The target was the bacterial repeat domain-containing protein from Albitalea terrae.

Target sequence: MAASCGGGGSDAGSPPFGTAGSGGLSPTKPTTPTSGTQALTVTVIGSGSVISSPAGVNCTSVCTTSFSRGTLVQLTATPGTGVTFSGWTGDCTGQSCSVSMTTDHKVVATFQ

Starting binder: SYDDEELKKRAREMIEKYKETVEEGDEDKIEELVDGMTKEDYDEMVDVIIELAMRAKDDEEIEELFEEMAKIFIPIHKAMKKKS

The predicted pose of the binder on its target:
């Protein structure tokens, strides 16, 4: 069963990112890439909830969740009883929110 | 990043600046207020709200400031949407 892109095989050959030439064994270390996670802070104003895909955010007030660097996170706002989703602010705007976790992100979902 | 006292100071300044207009509930005045706000003003308000929210459980004053900022933000956000 193929995942979304590229996948014929069940284990993608891992692309080792960067091939170290092995002239001498340098012991270390590189410039450290980003540590591997980035924080997404979601703040909810009003009555509602926010859920993410991939899973990690399930928030009714304020949450900070970490995702692996490079993850594309899609946020879905679900209004509570009697209110509507007013929109996103912060690193998202308008009625839909999708952020790439290449840096920390902060968003506000407002329900009224 | 804010320290707690700077965050509280900025929140109080924003509340004092906007609260009277918003509490009157006059949509025309709120729209006029929003027309006078720069994008930087609005972005700072959003940033302050987020910082208050993250710290509200640790400090009762910050929780109160967050509640006040949220009350102010809802009508301002509504007016911003109406303009666009």

All structures and binding outcomes here were predicted by computer, and none was measured.

## Candidate 1: A53M+I74V

Binder A53, on helix 3, lay against target V62, while I74, on helix 4, touched target I45 and Q112. The predicted effect was strongly negative, and the starting design remained the running best. No reliable bound arrangement emerged. Methionine may have crowded a spot suited to alanine, or valine may have been too short to replace isoleucine.

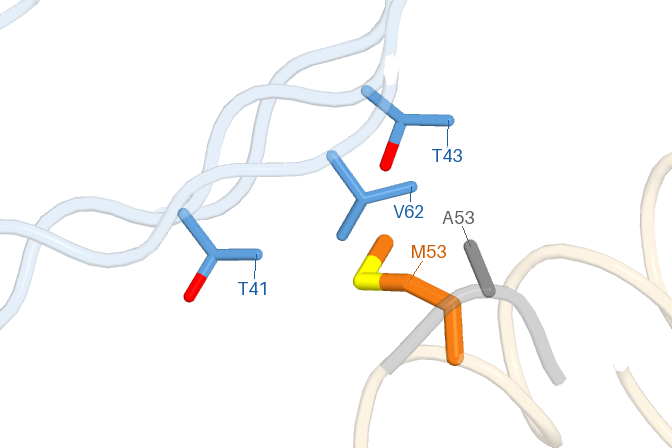
A53M, with the old side chain in gray, the new one in orange and target T41, T43 and V62 in blue. These views use one predicted model apiece and draw its polar contacts as dashes; the text goes by what most predictions agree on, which may be fewer bonds.

## Candidate 2: D47E+F66V

D47, on helix 3, formed a salt bridge with target K106, and F66, on helix 4, rested on target T43. The pair had a large negative predicted effect and was dropped. The binder could not be placed with confidence. Since glutamate keeps the charge, losing the aromatic ring seemed the likelier cause, though neither change was tested alone.

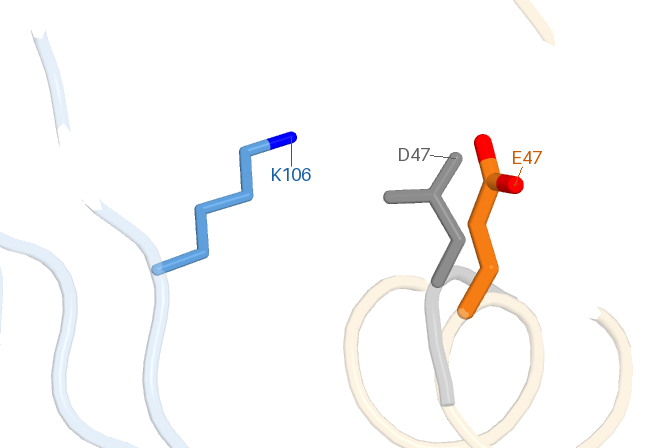
D47E beside target K106.

## Candidate 3: D47K+K78I

This candidate reversed the charge of D47, the partner of target K106, and replaced helix 4 residue K78, which touched target Q112. Its predicted effect was negative, so the running best stood. I78 still reached Q112, but K47 found no stable partner, and binder H77 lost its hydrogen bond to target S86. Repulsion between K47 and the target lysine may have contributed.

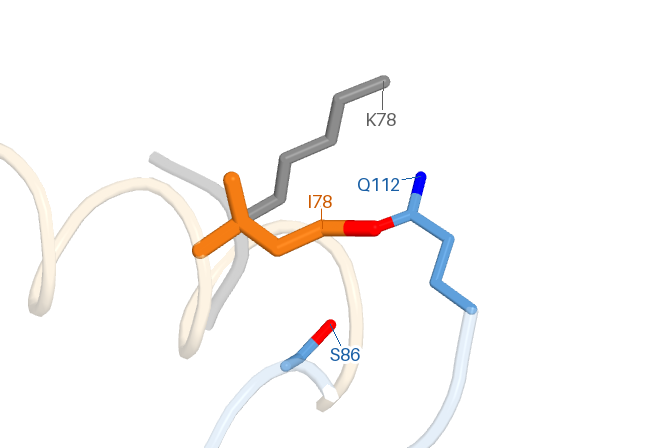
K78I with target S86 and Q112.

## Candidate 4: I50Y+K81N

On helix 3, I50 sat against target K106 and V108. K81, near the end of helix 4, hydrogen-bonded to the backbone and side chain of target S86. The predicted effect was sharply negative, and neither change was kept. The model found no convincing complex, perhaps because tyrosine was too bulky at position 50 or asparagine lacked lysine's reach.

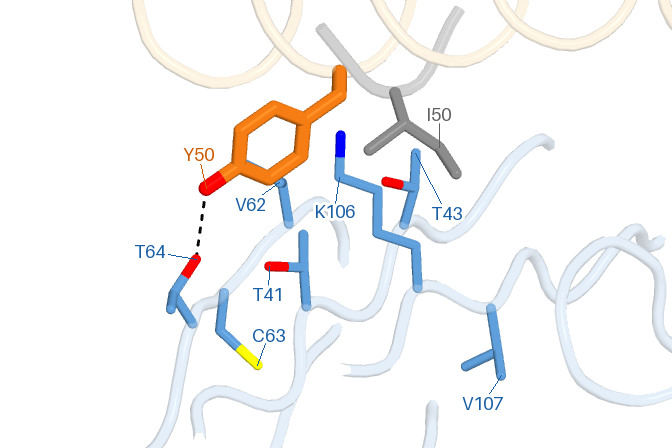
I50Y among target residues including T41, T43, V62 and K106.

## Candidate 5: Y42M+S84Q

Y42, on helix 3, leaned on target T89, whereas S84, at the binder's tail, had no lasting contact. The predicted effect was positive, and this candidate became the running best. M42 kept the contact with T89, binder V46 now reached that residue too, and Q84 remained free. A slimmer, flexible methionine may have let helix 3 settle closer, although its share of the gain was not isolated.

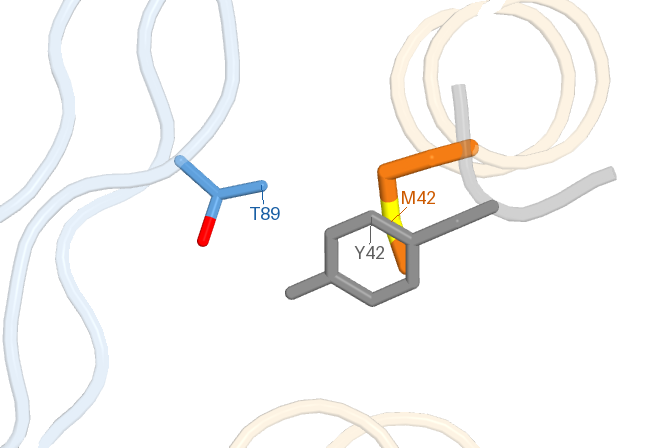
Y42M next to target T89.

## Candidate 6: H77V+K83L

In the running best, H77 on helix 4 hydrogen-bonded to target S86 and T89 and touched target G87 and T110. Binder K83 had no regular partner. With a positive predicted effect, both changes were carried forward.

V77 nestled against target S86, T89 and T110, while L83 stayed off the interface. Binder I74 gained target T110, and binder M80 gained target T89 as V46 lost it. Binder K81 moved its backbone hydrogen bond from target S86 to F85. A compact side chain at 77 probably seated the helix well enough to outweigh histidine's lost hydrogen bonds.

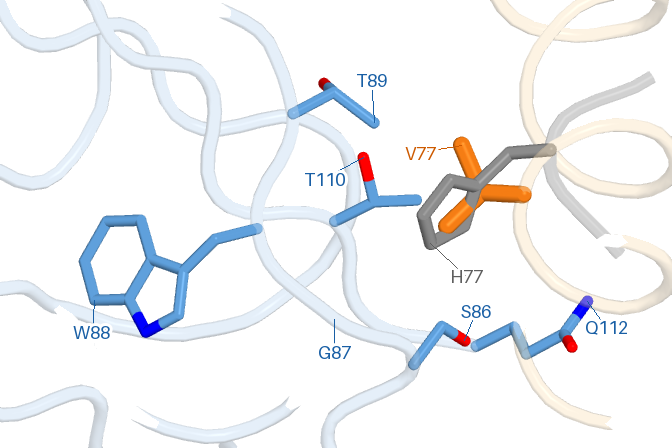
H77V with target residues including S86, G87, T89 and T110.

## Candidate 7: V46Q+I74N

V46, on helix 3, covered target loop residue G90, and I74 spanned target I45, T110 and Q112. Making both polar had a strongly negative predicted effect, and the changes were discarded. No dependable binding geometry remained. Amides are costly to bury without hydrogen-bond partners, which could have mattered at either site.

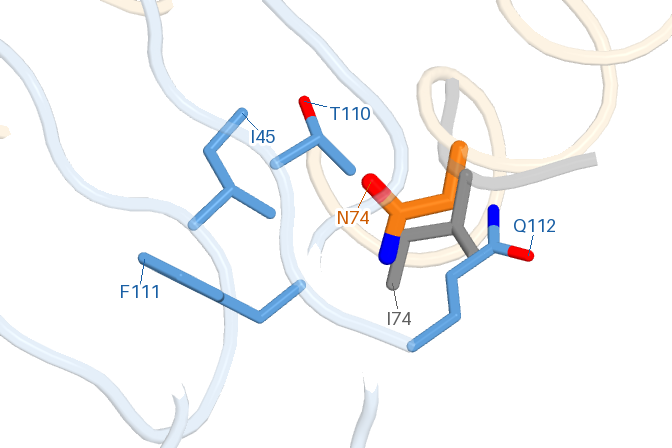
I74N near target I45, T110, F111 and Q112.

## Candidate 8: F73N+V77Q

On helix 4, F73 lay across target I45 and T89, and V77 met target S86, T89 and T110. The predicted effect was heavily negative, leaving the running best in place. N73 only grazed target T110, and Q77 hardly reached target W88 and T89. Binder M80 lost target T89, and K81 lost its bond to target F85. This stretch of helix apparently depended on close packing that the amides could not supply.

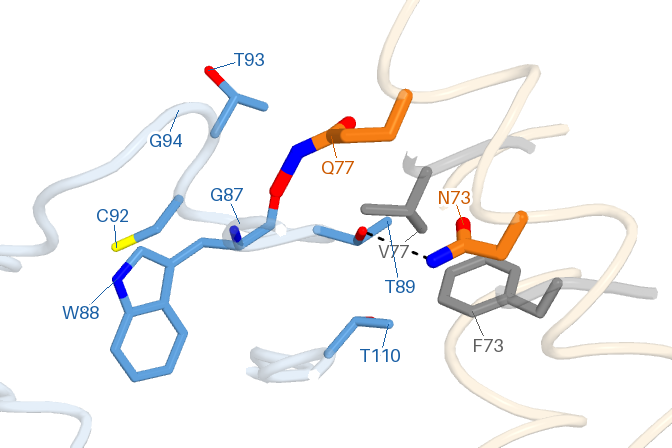
F73N+V77Q with target residues including G87, W88, T89 and T110.

## Candidate 9: F73Y+V77L

The same binder residues were each enlarged: F73, over target I45 and T89, and V77, over target S86, T89 and T110. The candidate was rejected with a large negative predicted effect.

Y73 kept both contacts and added a hydrogen bond to target T89, but L77 retained only T110. Binder V46 and M80 lost their packing, and K81 shifted from the backbone of target F85 back to S86. The extra bulk may have propped the binder away from the target's strands.

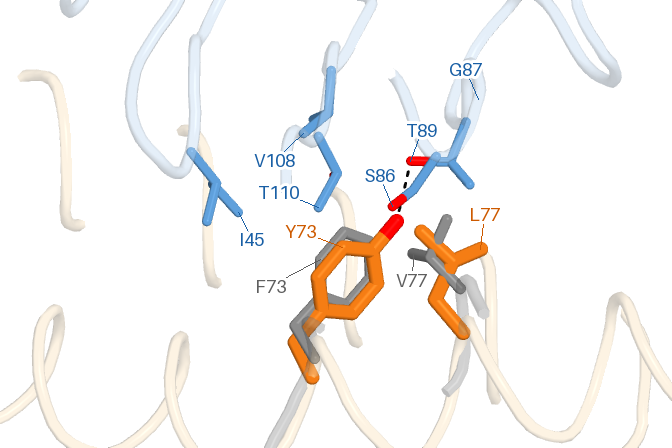
F73Y+V77L facing target residues including I45, S86, T89 and T110.

## Candidate 10: I49W+F73D

I49, on helix 3, and F73 both touched target I45, with F73 also reaching target T89. Here the predicted effect was severely negative, and neither change survived. The complex could not be modelled reliably. A charge beside the nonpolar I45, crowding by tryptophan, or both could explain this.

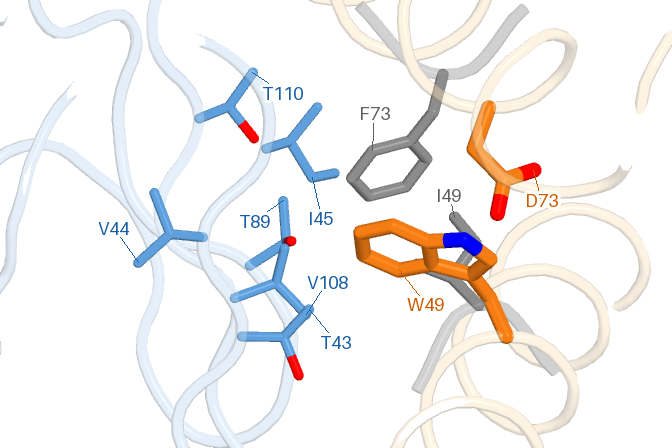
I49W+F73D around target I45, with T43, T89, V108 and T110.

## Candidate 11: V46G+M54W

V46 rested on target G90, while M54, further along helix 3, only brushed target V62 and T64. A strongly negative predicted effect ruled the pair out. The binder's placement became uncertain. Glycine removes packing and tends to destabilize helices, and tryptophan may have been too large for this edge of the site.

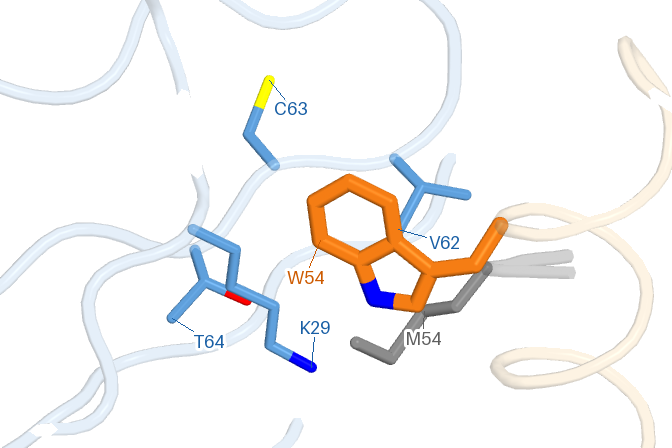
M54W with target K29, V62, C63 and T64.

## Candidate 12: V46N+V77N

Two binder valines became asparagine: V46, at target G90, and V77, at target S86, T89 and T110. The predicted effect was very negative, so both valines stayed. N46 hydrogen-bonded to target T89, but N77 merely skimmed T89 and T110. Binder M80 again lost its contact, and K81 traded the backbone of target F85 for S86. The new polar bond apparently did not repay the lost nonpolar packing.

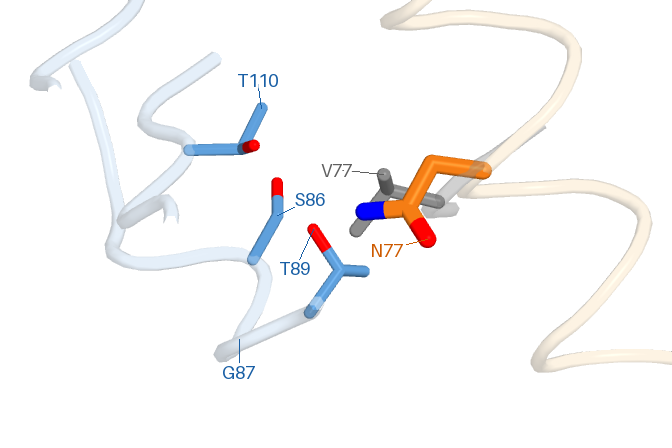
V77N opposite target S86, G87, T89 and T110.

## Candidate 13: I50T+F73H

Binder I50 contacted target K106 and V108, and F73 contacted target I45 and T89. Together the changes had a large positive predicted effect and entered the running best.

T50 lay against target T41 and K106 and hydrogen-bonded to target T43. H73 preserved phenylalanine's contacts and hydrogen-bonded to target T89. Binder M42 and V46 picked up packing against T89, and V46 also reached target V108.

Both new side chains seemed to suit this threonine-rich surface by offering a polar group without extra bulk. Y73 had also bonded to T89 in an unfavorable candidate, so that bond alone was no guarantee. The gain could not be assigned to either change separately.

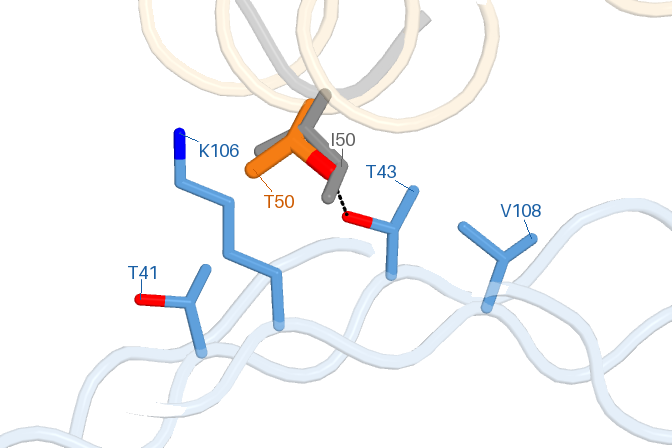
I50T with target T41, T43, K106 and V108.

## Candidate 14: M54I+H73S

Binder M54 made only glancing contact with target T41, V62 and T64, while H73 covered target I45 and bonded to T89. The predicted effect was negative, and the running best held. I54 met target V62, but S73 scarcely reached I45. Binder M42 lost target T89, and binder T50 and E51 both lost target K106. Serine was probably too small to fill the space left by the ring.

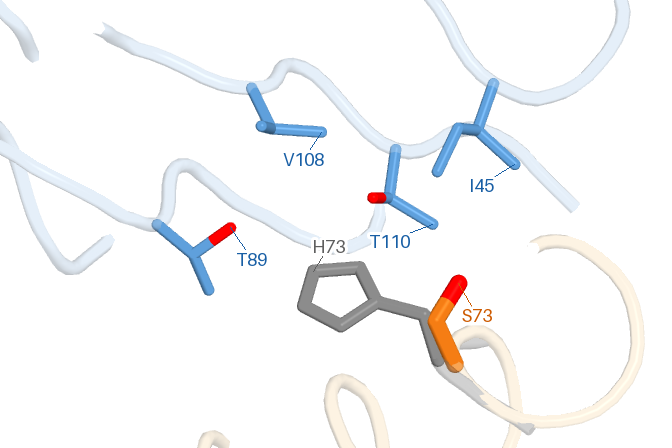
H73S near target I45, T89, V108 and T110.

## Candidate 15: D47L+I74M

Binder D47 paired with target K106, and I74 lay along target I45, T110 and Q112. The predicted effect was roughly neutral, and the changes were not adopted. M74 kept the same partners. L47 packed against K106, although the salt bridges from binder positions 47 and 51 were both gone. Contact with the lysine's hydrocarbon stem may have compensated, or those bridges may have contributed little.

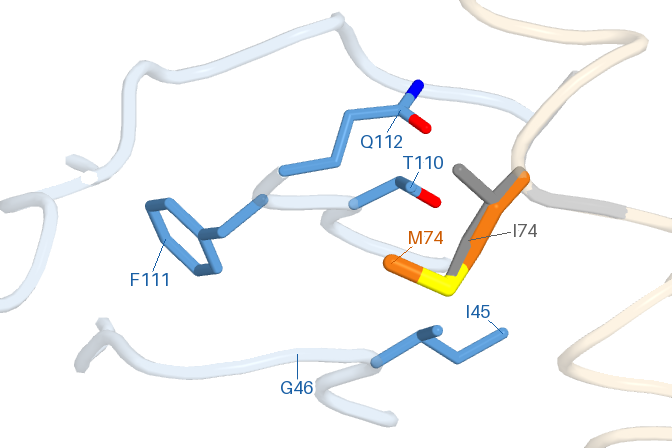
I74M with target residues including I45, T110 and Q112.

## Candidate 16: E51V+H73W

E51, on helix 3, formed a salt bridge with target K106, and H73 engaged target I45 and T89. This pair was set aside, its predicted effect strongly negative.

V51 had no consistent contact. W73 spread over target I45, T89, V108 and T110, bonding to T110. Binder M54 and F66 gained contacts, but T50 lost target T41 and K106, and binder A70 lost target I45. The larger ring likely made its own contacts at its neighbors' expense.

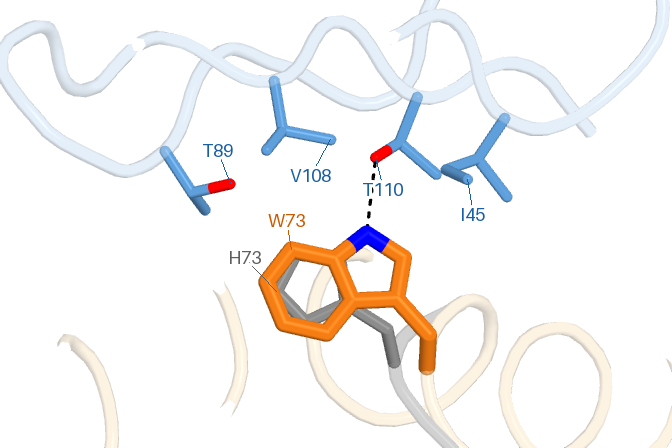
H73W over target I45, T89, V108 and T110.

## Candidate 17: V46M+I49L

Binder V46 fitted against target T89, G90 and V108, and I49 against target I45. The predicted effect proved strongly negative, and both original residues stayed. M46 kept valine's partners and L49 added target V108, while binder M42 lost target T89. These contacts did not readily explain so large a drop, though the shape of the original β-branched side chains may have mattered.

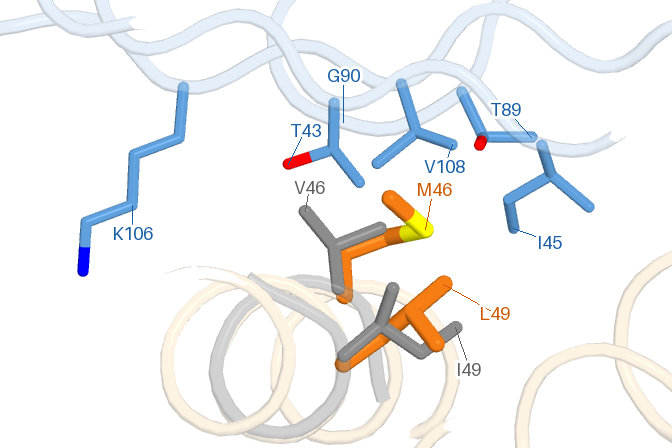
V46M+I49L with target residues including I45, T89, G90 and V108.

## Candidate 18: E51Q+A70S

Binder E51 was salt-bridged to target K106, and A70, on helix 4, touched target I45. With an essentially neutral predicted effect, the running best was retained. S70 still met I45, Q51 had no stable partner, binder T50 lost target K106, and binder K78 gained a hydrogen bond to target Q112. The E51 bridge again appeared dispensable, although the new bond may have offset its loss.

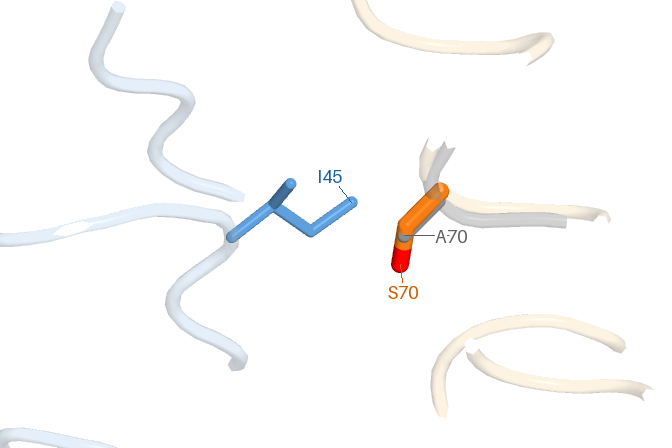
A70S beside target I45.

## Final design and lessons

The best design overall was candidate 13, which carried Y42M+I50T+F73H+H77V+K83L+S84Q. Relative to the start, the predicted effect was strongly positive, and the interface was modelled with confidence.

Final binder: SYDDEELKKRAREMIEKYKETVEEGDEDKIEELVDGMTKEDMDEMVDVITELAMRAKDDEEIEELFEEMAKIHIPIVKAMKKLQ

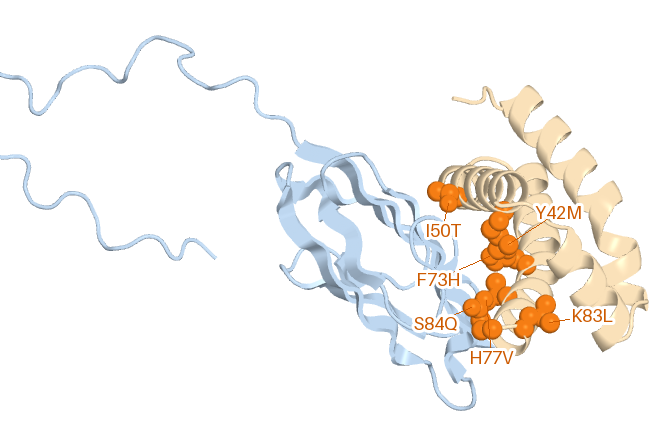
The whole final complex, with the target in pale blue, the binder in pale orange and side chains that differ from the start as orange spheres.

The predictions favored helices 3 and 4 fitting closely against the target's strands. Binder I49, A70, H73 and I74 gathered around target I45, while binder M42, V46, H73 and M80 surrounded target T89. The preferred combination had threonine at 50 and histidine at 73, each hydrogen-bonded to a target threonine, with compact valines at 46 and 77. It also had methionine at 42, isoleucine at 49 and a sizeable nonpolar residue, isoleucine or methionine, at 74.

Around these, binder A53, F66 and K81 met target V62, T43 and S86, respectively. The salt bridges from binder D47 and E51 to target K106 appeared replaceable, though a candidate with lysine at 47 fared worse.

The predictions disfavored candidates with bulky replacements at 49, 50, 53 or 54, amides at 46, 74 or 77, or anything but phenylalanine or histidine among the residues tried at 73. Even mild nonpolar swaps at 46, 49, 74 and 77 accompanied large losses. Because changes always came in pairs, these preferences remained inferences, but overall the predictions favored a close fit over added bulk.